Q: A phenylalanine on a beta strand sits amid this nanobody's site on the FKBP-type PPIase domain of trigger factor 2 from Desulfitobacterium hafniense.

The target is: GDTVTVDYDCELDGTKFEPVVDYKALLDDSSDTMGFEGQLEGAQKGDILDIKKVLPHDHPQPQIAGKTACFKVTVKKVERIEIL

The starting nanobody is: EVQLVESGGRLVRTGGSLRLSCAASGYTSSTYSMGWFRQAPGKEREVVAAIRGSGGSTWYADSVKGRFTISRDNAKNTVYLQMNSLKPEDTAVYYCARILAGAVGNPSLPIVDYWGQGTQVTVSS

Here is the predicted structure of the unmutated complex.
Amino acid sequence: GDTVTVDYDCELDGTKFEPVVDYKALLDDSSDTMGFEGQLEGAQKGDILDIKKVLPHDHPQPQIAGKTACFKVTVKKVERIEIL
Amino acid sequence: EVQLVESGGRLVRTGGSLRLSCAASGYTSSTYSMGWFRQAPGKEREVVAAIRGSGGSTWYADSVKGRFTISRDNAKNTVYLQMNSLKPEDTAVYYCARILAGAVGNPSLPIVDYWGQGTQVTVSS
């Protein structure tokens, strides 16, 4: 699978989270197309994506359970990884 | 289908040591921040230790600093928690978690999207 290098910011219900810079996401053929990595499928350098992640309703942190975390993702690089 | 499977929890005596393991599948754990959390009876689940995907930096709660060590083995896609000098207060179910983001100004409120089933650690007097 390809490696996608991204920066992302996250907000949840008005709370801002620490930005992540140069995060390398590994894309695979997982059936989890609703996951963070799955939503990067087909991304190209320069893309700006809005990715949403719905947190479980039974999440043990009640302040965020059932809420939607919103990620603004900037795609910086797409690399093919050779597997020997 | 992300899965996190904890193992290694058992009964130990005060002062003892124990190593917990968390096997990850469905993603490469070295690309994400990972954490260990615990939940004692009647208490909220709390973050104990975390390790960043980028750079591998670690964080520990004050209650365990100097006694617990988080680490990972990329070849096995596994995260560990080495627990030394165990106290009865460490008795809890320990959970492995994938961390997407940490909140600004509140390091104890990470966004977790996947949890393991938990492994019981019991420390006897």

How do they meet?

A: All structures and outcomes here are computed predictions, not measurements. With each chain numbered sequentially, the binder's CDR3 covers that phenylalanine, target Phe17, and follows the target loop from His59 to Gln63. CDR1 rests on target Tyr23, while binder Arg52 and Arg98 form salt bridges with target Glu18 and Glu37, respectively.

Q: Rate Tyr114Asn in the binder: helps, hurts, or neutral?

A: Neutral, by prediction. Neither the ring nor the smaller amide holds a contact with the target from this CDR3 position. The starting design remains the current lead.

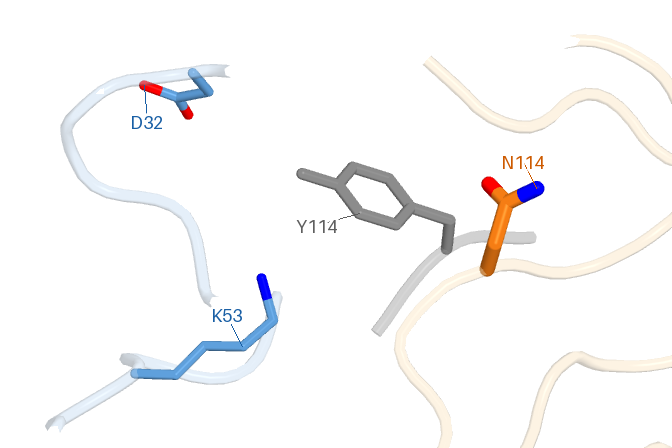
Tyr114Asn, with the old side chain gray, the new one orange, and target Asp32 and Lys53 blue. Here and below, any dashes link polar atoms that lie close in one sampled model; only those that persist from model to model count as bonds in the text.

Q: Could Gly102Pro weaken the interaction?

A: Unlikely; it is predicted to stay similar. This CDR3 glycine only grazes target Phe17 and Glu18, whereas proline lies against Glu18 and makes a backbone hydrogen bond with it. The pose shifts, trading contacts elsewhere, and the mutation is not kept.

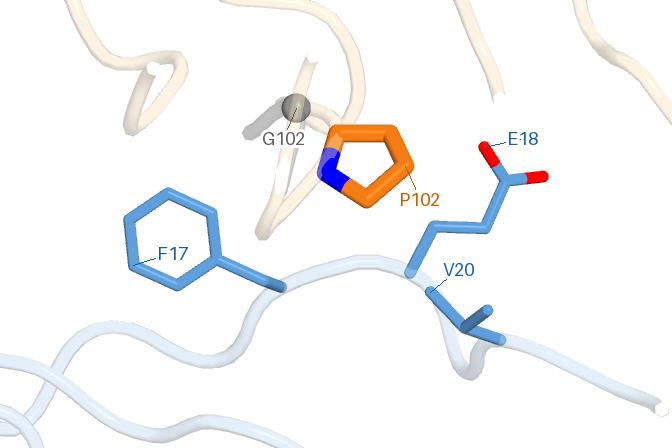
Gly102Pro beside target Phe17, Glu18 and Val20.

Q: Describe the change in predicted affinity from Thr28Met/Arg52Lys/Val112Ile.

A: Predicted affinity rises, making this the current lead. In CDR3, Ile112 keeps valine's backbone hydrogen bond to target His59 and adds packing against His59 and Pro60. Lys52 in CDR2 preserves the salt bridge to target Glu18, and CDR1 position 28 has no lasting contact either way. Nearby, binder Tyr27 and Ser29 gain contacts with target Leu26 and Lys24. The larger isoleucine may help, but this step isolates no single mutation.

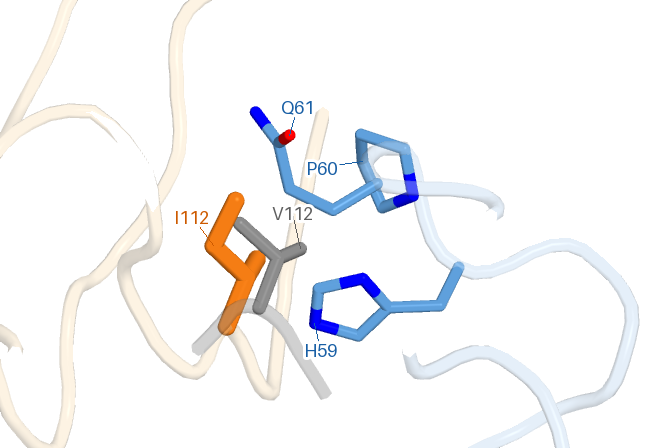
Val112Ile with target His59, Pro60 and Gln61.

Q: Predict the consequence of Lys52Gly/Ala103Met/Gly105Pro for target engagement.

A: Probably far weaker engagement, so the current lead stands. The variant cannot be placed reliably on the target. Glycine removes the charge paired with target Glu18, methionine adds bulk where CDR3 meets target Phe17, and proline constrains the loop near Glu18. Any of these could be responsible.

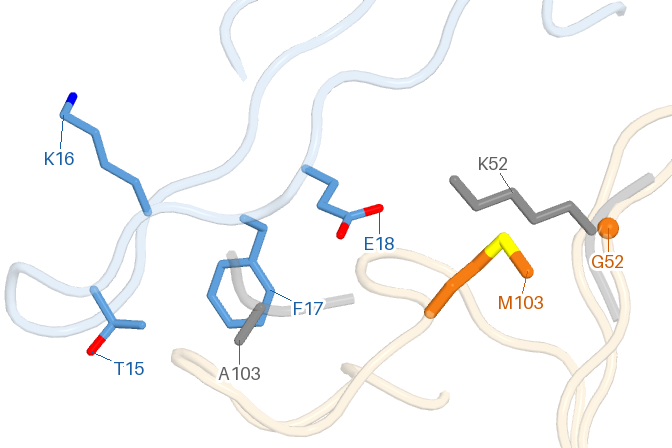
Ala103Met and Lys52Gly laid onto the earlier pose, with target Thr15, Lys16, Phe17 and Glu18.

Q: Can Ser108Glu be regarded as beneficial?

A: No, it is predicted to be inconsequential, and serine stays. Either CDR3 residue merely brushes target Gln61, so the added charge has no evident partner.

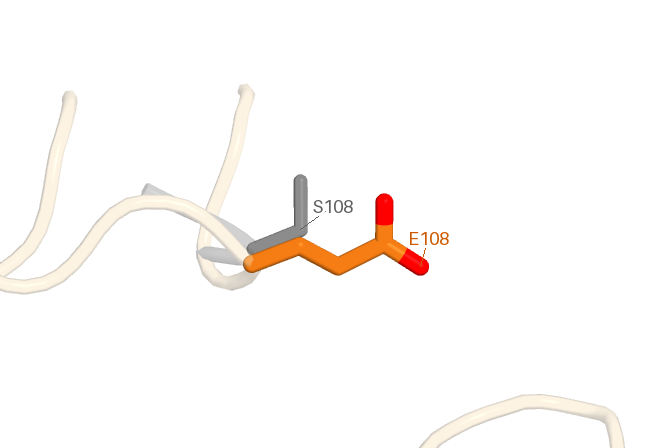
Ser108Glu, with no target residue close enough to draw.

Q: I'm deciding whether to order Val104Thr. Does it bind better or worse than the current lead?

A: Neither; predicted binding is about the same, so valine stays. This CDR3 valine lies across target Lys16, Phe17 and Glu18, with a backbone hydrogen bond to Lys16. Threonine only skims Glu18, and the contacts don't explain why that costs so little.

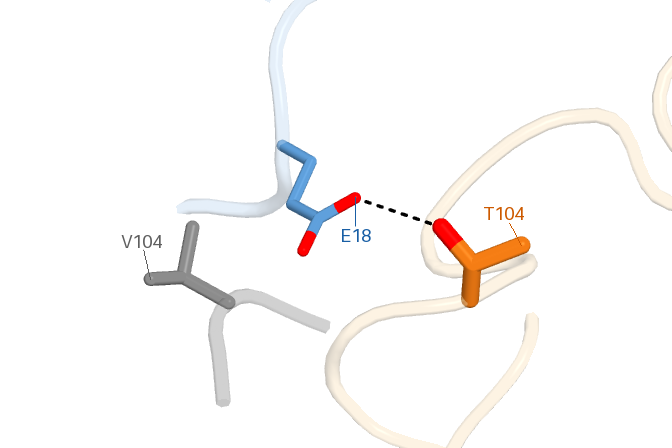
Val104Thr near target Glu18, with the old binder laid onto the new pose.

Q: How would you rate Ala101Gly?

A: It hurts predicted binding badly and is dropped. The CDR3 alanine sits against target Phe17, while the glycine variant has no dependable pose. Losing the methyl group may both remove packing and loosen the loop.

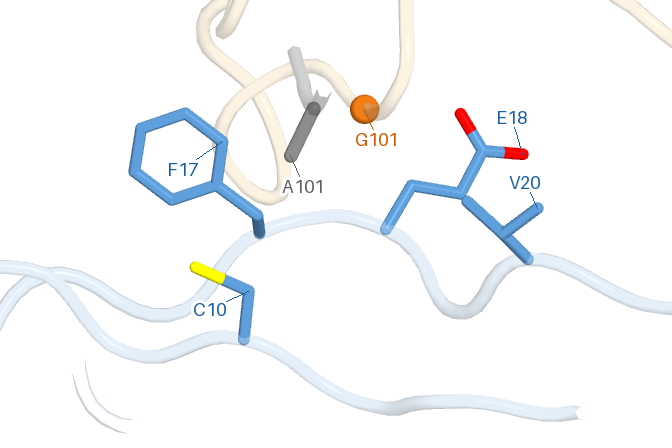
Ala101Gly with target Cys10, Phe17, Glu18 and Val20.

Q: Could Gly102Phe weaken the interaction?

A: Unlikely; it is expected to strengthen it, and becomes the current lead. By now Gly102 already bonds backbone to backbone with target Glu18, and phenylalanine does likewise. Elsewhere, binder Glu1 gains a backbone hydrogen bond with target Ser30, and binder Leu109 settles against target Gln61. The ring adds no contact of its own, so its benefit may be indirect.

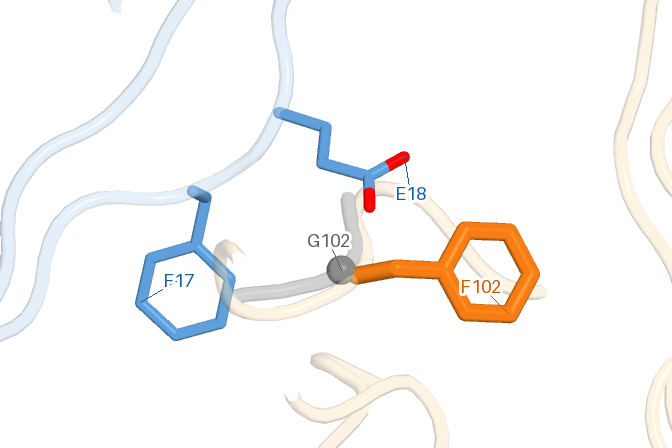
Gly102Phe beside target Phe17 and Glu18.

Q: What happens to predicted affinity with Tyr27Phe?

A: It falls, so tyrosine stays. In CDR1, tyrosine leans on target Ala25 and Leu26, but phenylalanine loses that hold. The hydrogen bonds from binder Glu1 and Ser29 also go, although binder Tyr32 gains one to target Tyr23. The hydroxyl may help position this loop.

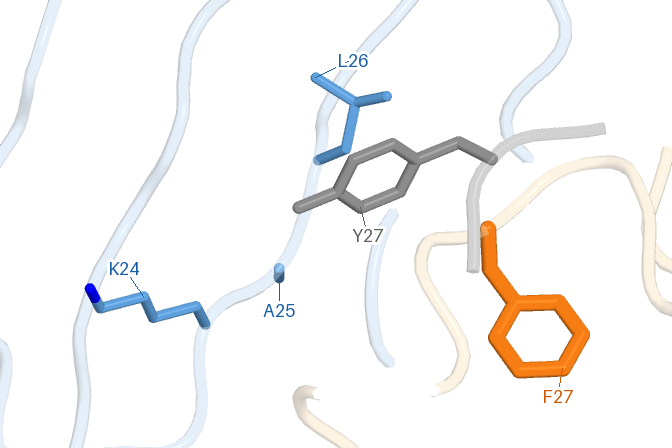
Tyr27Phe with target Lys24, Ala25 and Leu26.

Q: Predict the consequence of Leu109His.

A: Probably weaker engagement, and it is not kept. Histidine retains this CDR3 position's packing against target Gln61 and adds a backbone hydrogen bond there, while binder Glu1 loses target Ser30. A polar ring may suit the spot less well than leucine, despite the new bond.

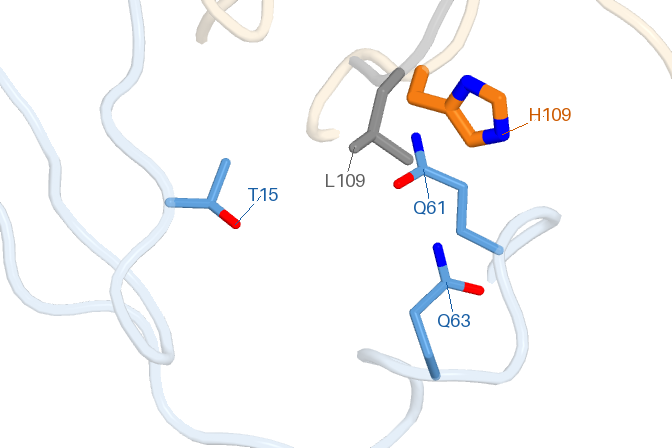
Leu109His near target Thr15, Gln61 and Gln63.

Q: Can Ala101Met be regarded as beneficial for engagement?

A: No, it is predicted to be detrimental, so alanine stays. Methionine still meets target Phe17 and also reaches target Tyr8, Asp9, Cys10 and Phe71. More contact need not mean a better fit: since glycine also fares poorly, the space seems suited to a methyl group.

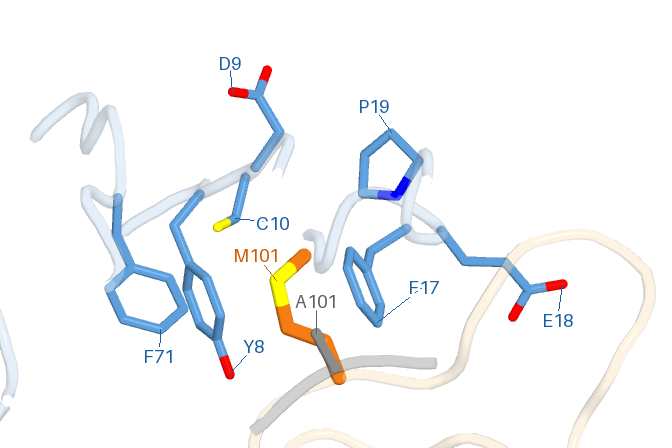
Ala101Met among target Tyr8, Asp9, Cys10, Phe17 and Phe71.

Q: If I order Leu109Gln, should I expect better or worse binding?

A: Worse; predicted binding drops, and leucine remains. Packing against target Gln61 gives way to glancing contact with Gln61 and Phe17, and binder Glu1 again loses target Ser30. Together with the histidine step, this suggests a preference for a hydrophobic side chain.

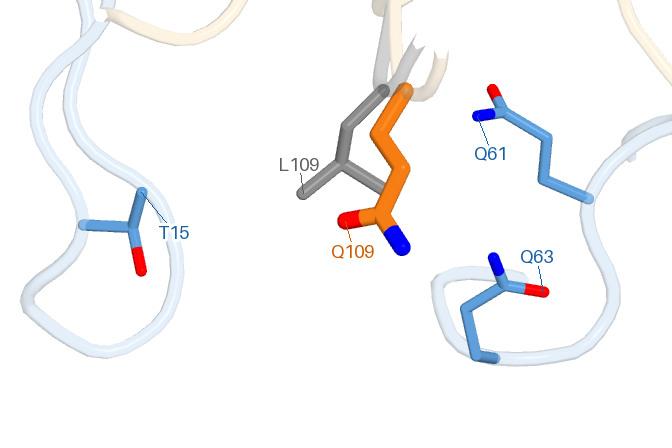
Leu109Gln near target Thr15, Gln61 and Gln63.

Q: Rate Arg98Tyr: helps, hurts, or neutral?

A: It hurts greatly in the prediction and is discarded. This CDR3 arginine forms a salt bridge with target Glu37 and a hydrogen bond to target Tyr23. Uncharged tyrosine loses both and rests on target Thr33 instead. Binder Ile112 also loses its backbone bond to target His59, suggesting that the charge pair helps seat the whole loop.

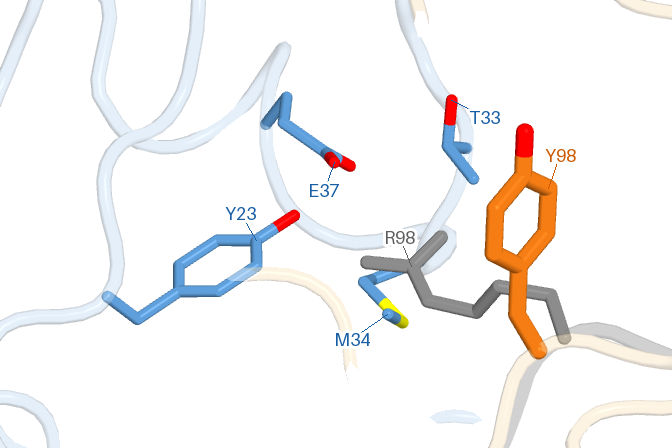
Arg98Tyr with target Tyr23, Thr33, Met34 and Glu37.

Q: Could Pro110Gln weaken the interaction?

A: Unlikely; modelled binding strengthens, and this becomes the current lead. Proline only grazes target His59, Gln61 and Ile64, whereas glutamine makes a backbone hydrogen bond to Gln61. Its CDR3 neighbor Leu109 moves from Gln61 onto target Phe17 and Ile64, though binder Ile111 loses target Leu55. Removing proline's constraint may let leucine reach these hydrophobic partners.

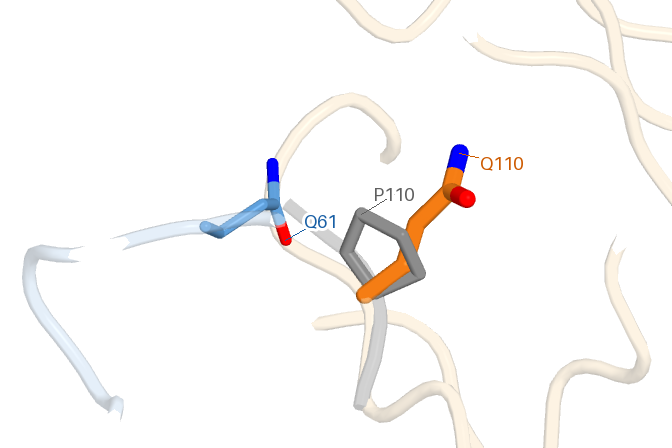
Pro110Gln beside target Gln61.

Q: Describe the change in predicted affinity from Val104Thr on this background.

A: Predicted affinity holds steady, and valine again stays. This time threonine keeps the backbone pairing with target Lys16 and replaces valine's packing with hydrogen bonds to the backbone of target Lys16 and Glu18, apparently an even trade.

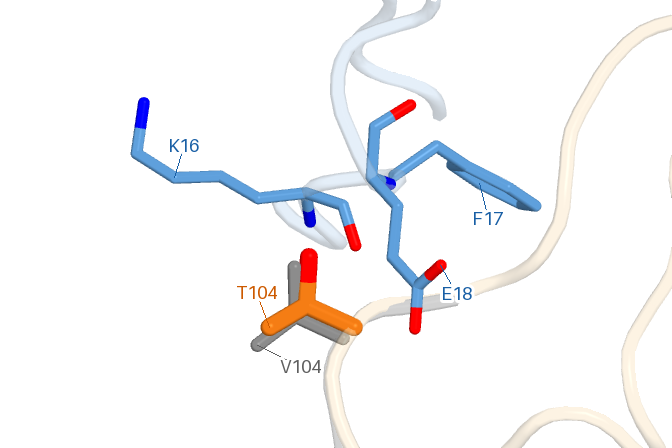
Val104Thr with target Lys16, Phe17 and Glu18.

Q: Predict the consequence of Asp113Tyr for engagement.

A: Probably no change, so it is not adopted. The CDR3 aspartate sits near the like charge of target Glu37, while tyrosine lies against target Asp32 and Gly35. Relieving that repulsion looks helpful, so the contacts leave this result unexplained.

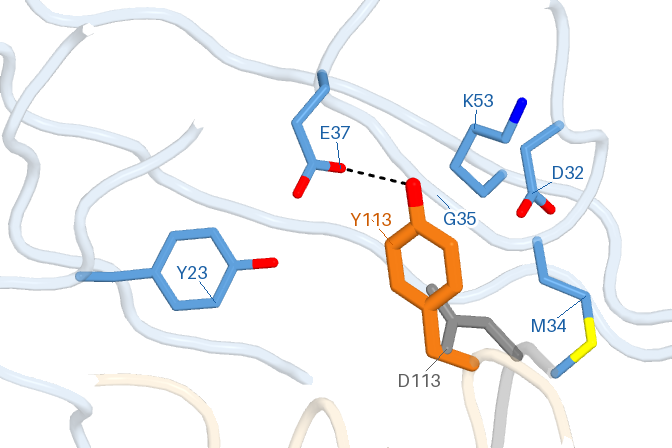
Asp113Tyr with target Asp32, Gly35 and Glu37.

Q: Which design is best overall?

A: The one carrying Thr28Met/Arg52Lys/Gly102Phe/Pro110Gln/Val112Ile. It is predicted to bind far better than the start, with moderate confidence in its interface.

Its sequence is: EVQLVESGGRLVRTGGSLRLSCAASGYMSSTYSMGWFRQAPGKEREVVAAIKGSGGSTWYADSVKGRFTISRDNAKNTVYLQMNSLKPEDTAVYYCARILAFAVGNPSLQIIDYWGQGTQVTVSS

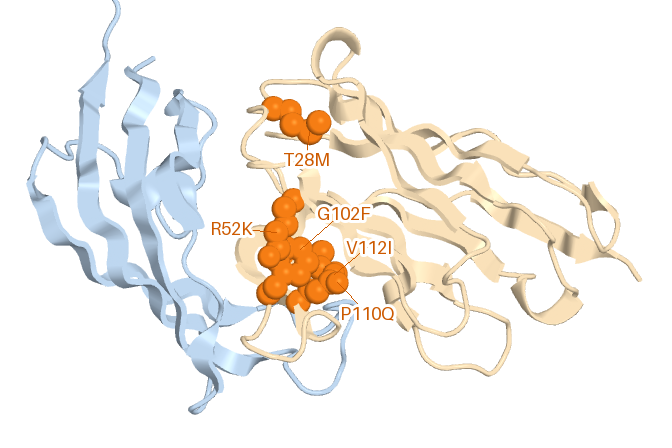
The final complex, with the target pale blue, the binder pale orange and the mutated side chains as orange spheres.

Q: What does this target want from a binder?

A: The predictions favor a hydrophobic CDR3 surface around target Phe17, built from a small Ala101 plus Ala103, Leu109 and Ile111. They favor positive charges at binder positions 98 and 52, facing target Glu37 and Glu18. Binder Phe102, Gln110 and Ile112 supply backbone hydrogen bonds, and Tyr27 supports CDR1 against target Leu26. Binder positions 104, 108, 113 and 114 tolerate the mutations tried, without gain. The predictions argue against glycine or methionine at 101, polar replacements at 109, losing the hydroxyl at 27, trading Arg98 for tyrosine, and the combination Lys52Gly/Ala103Met/Gly105Pro.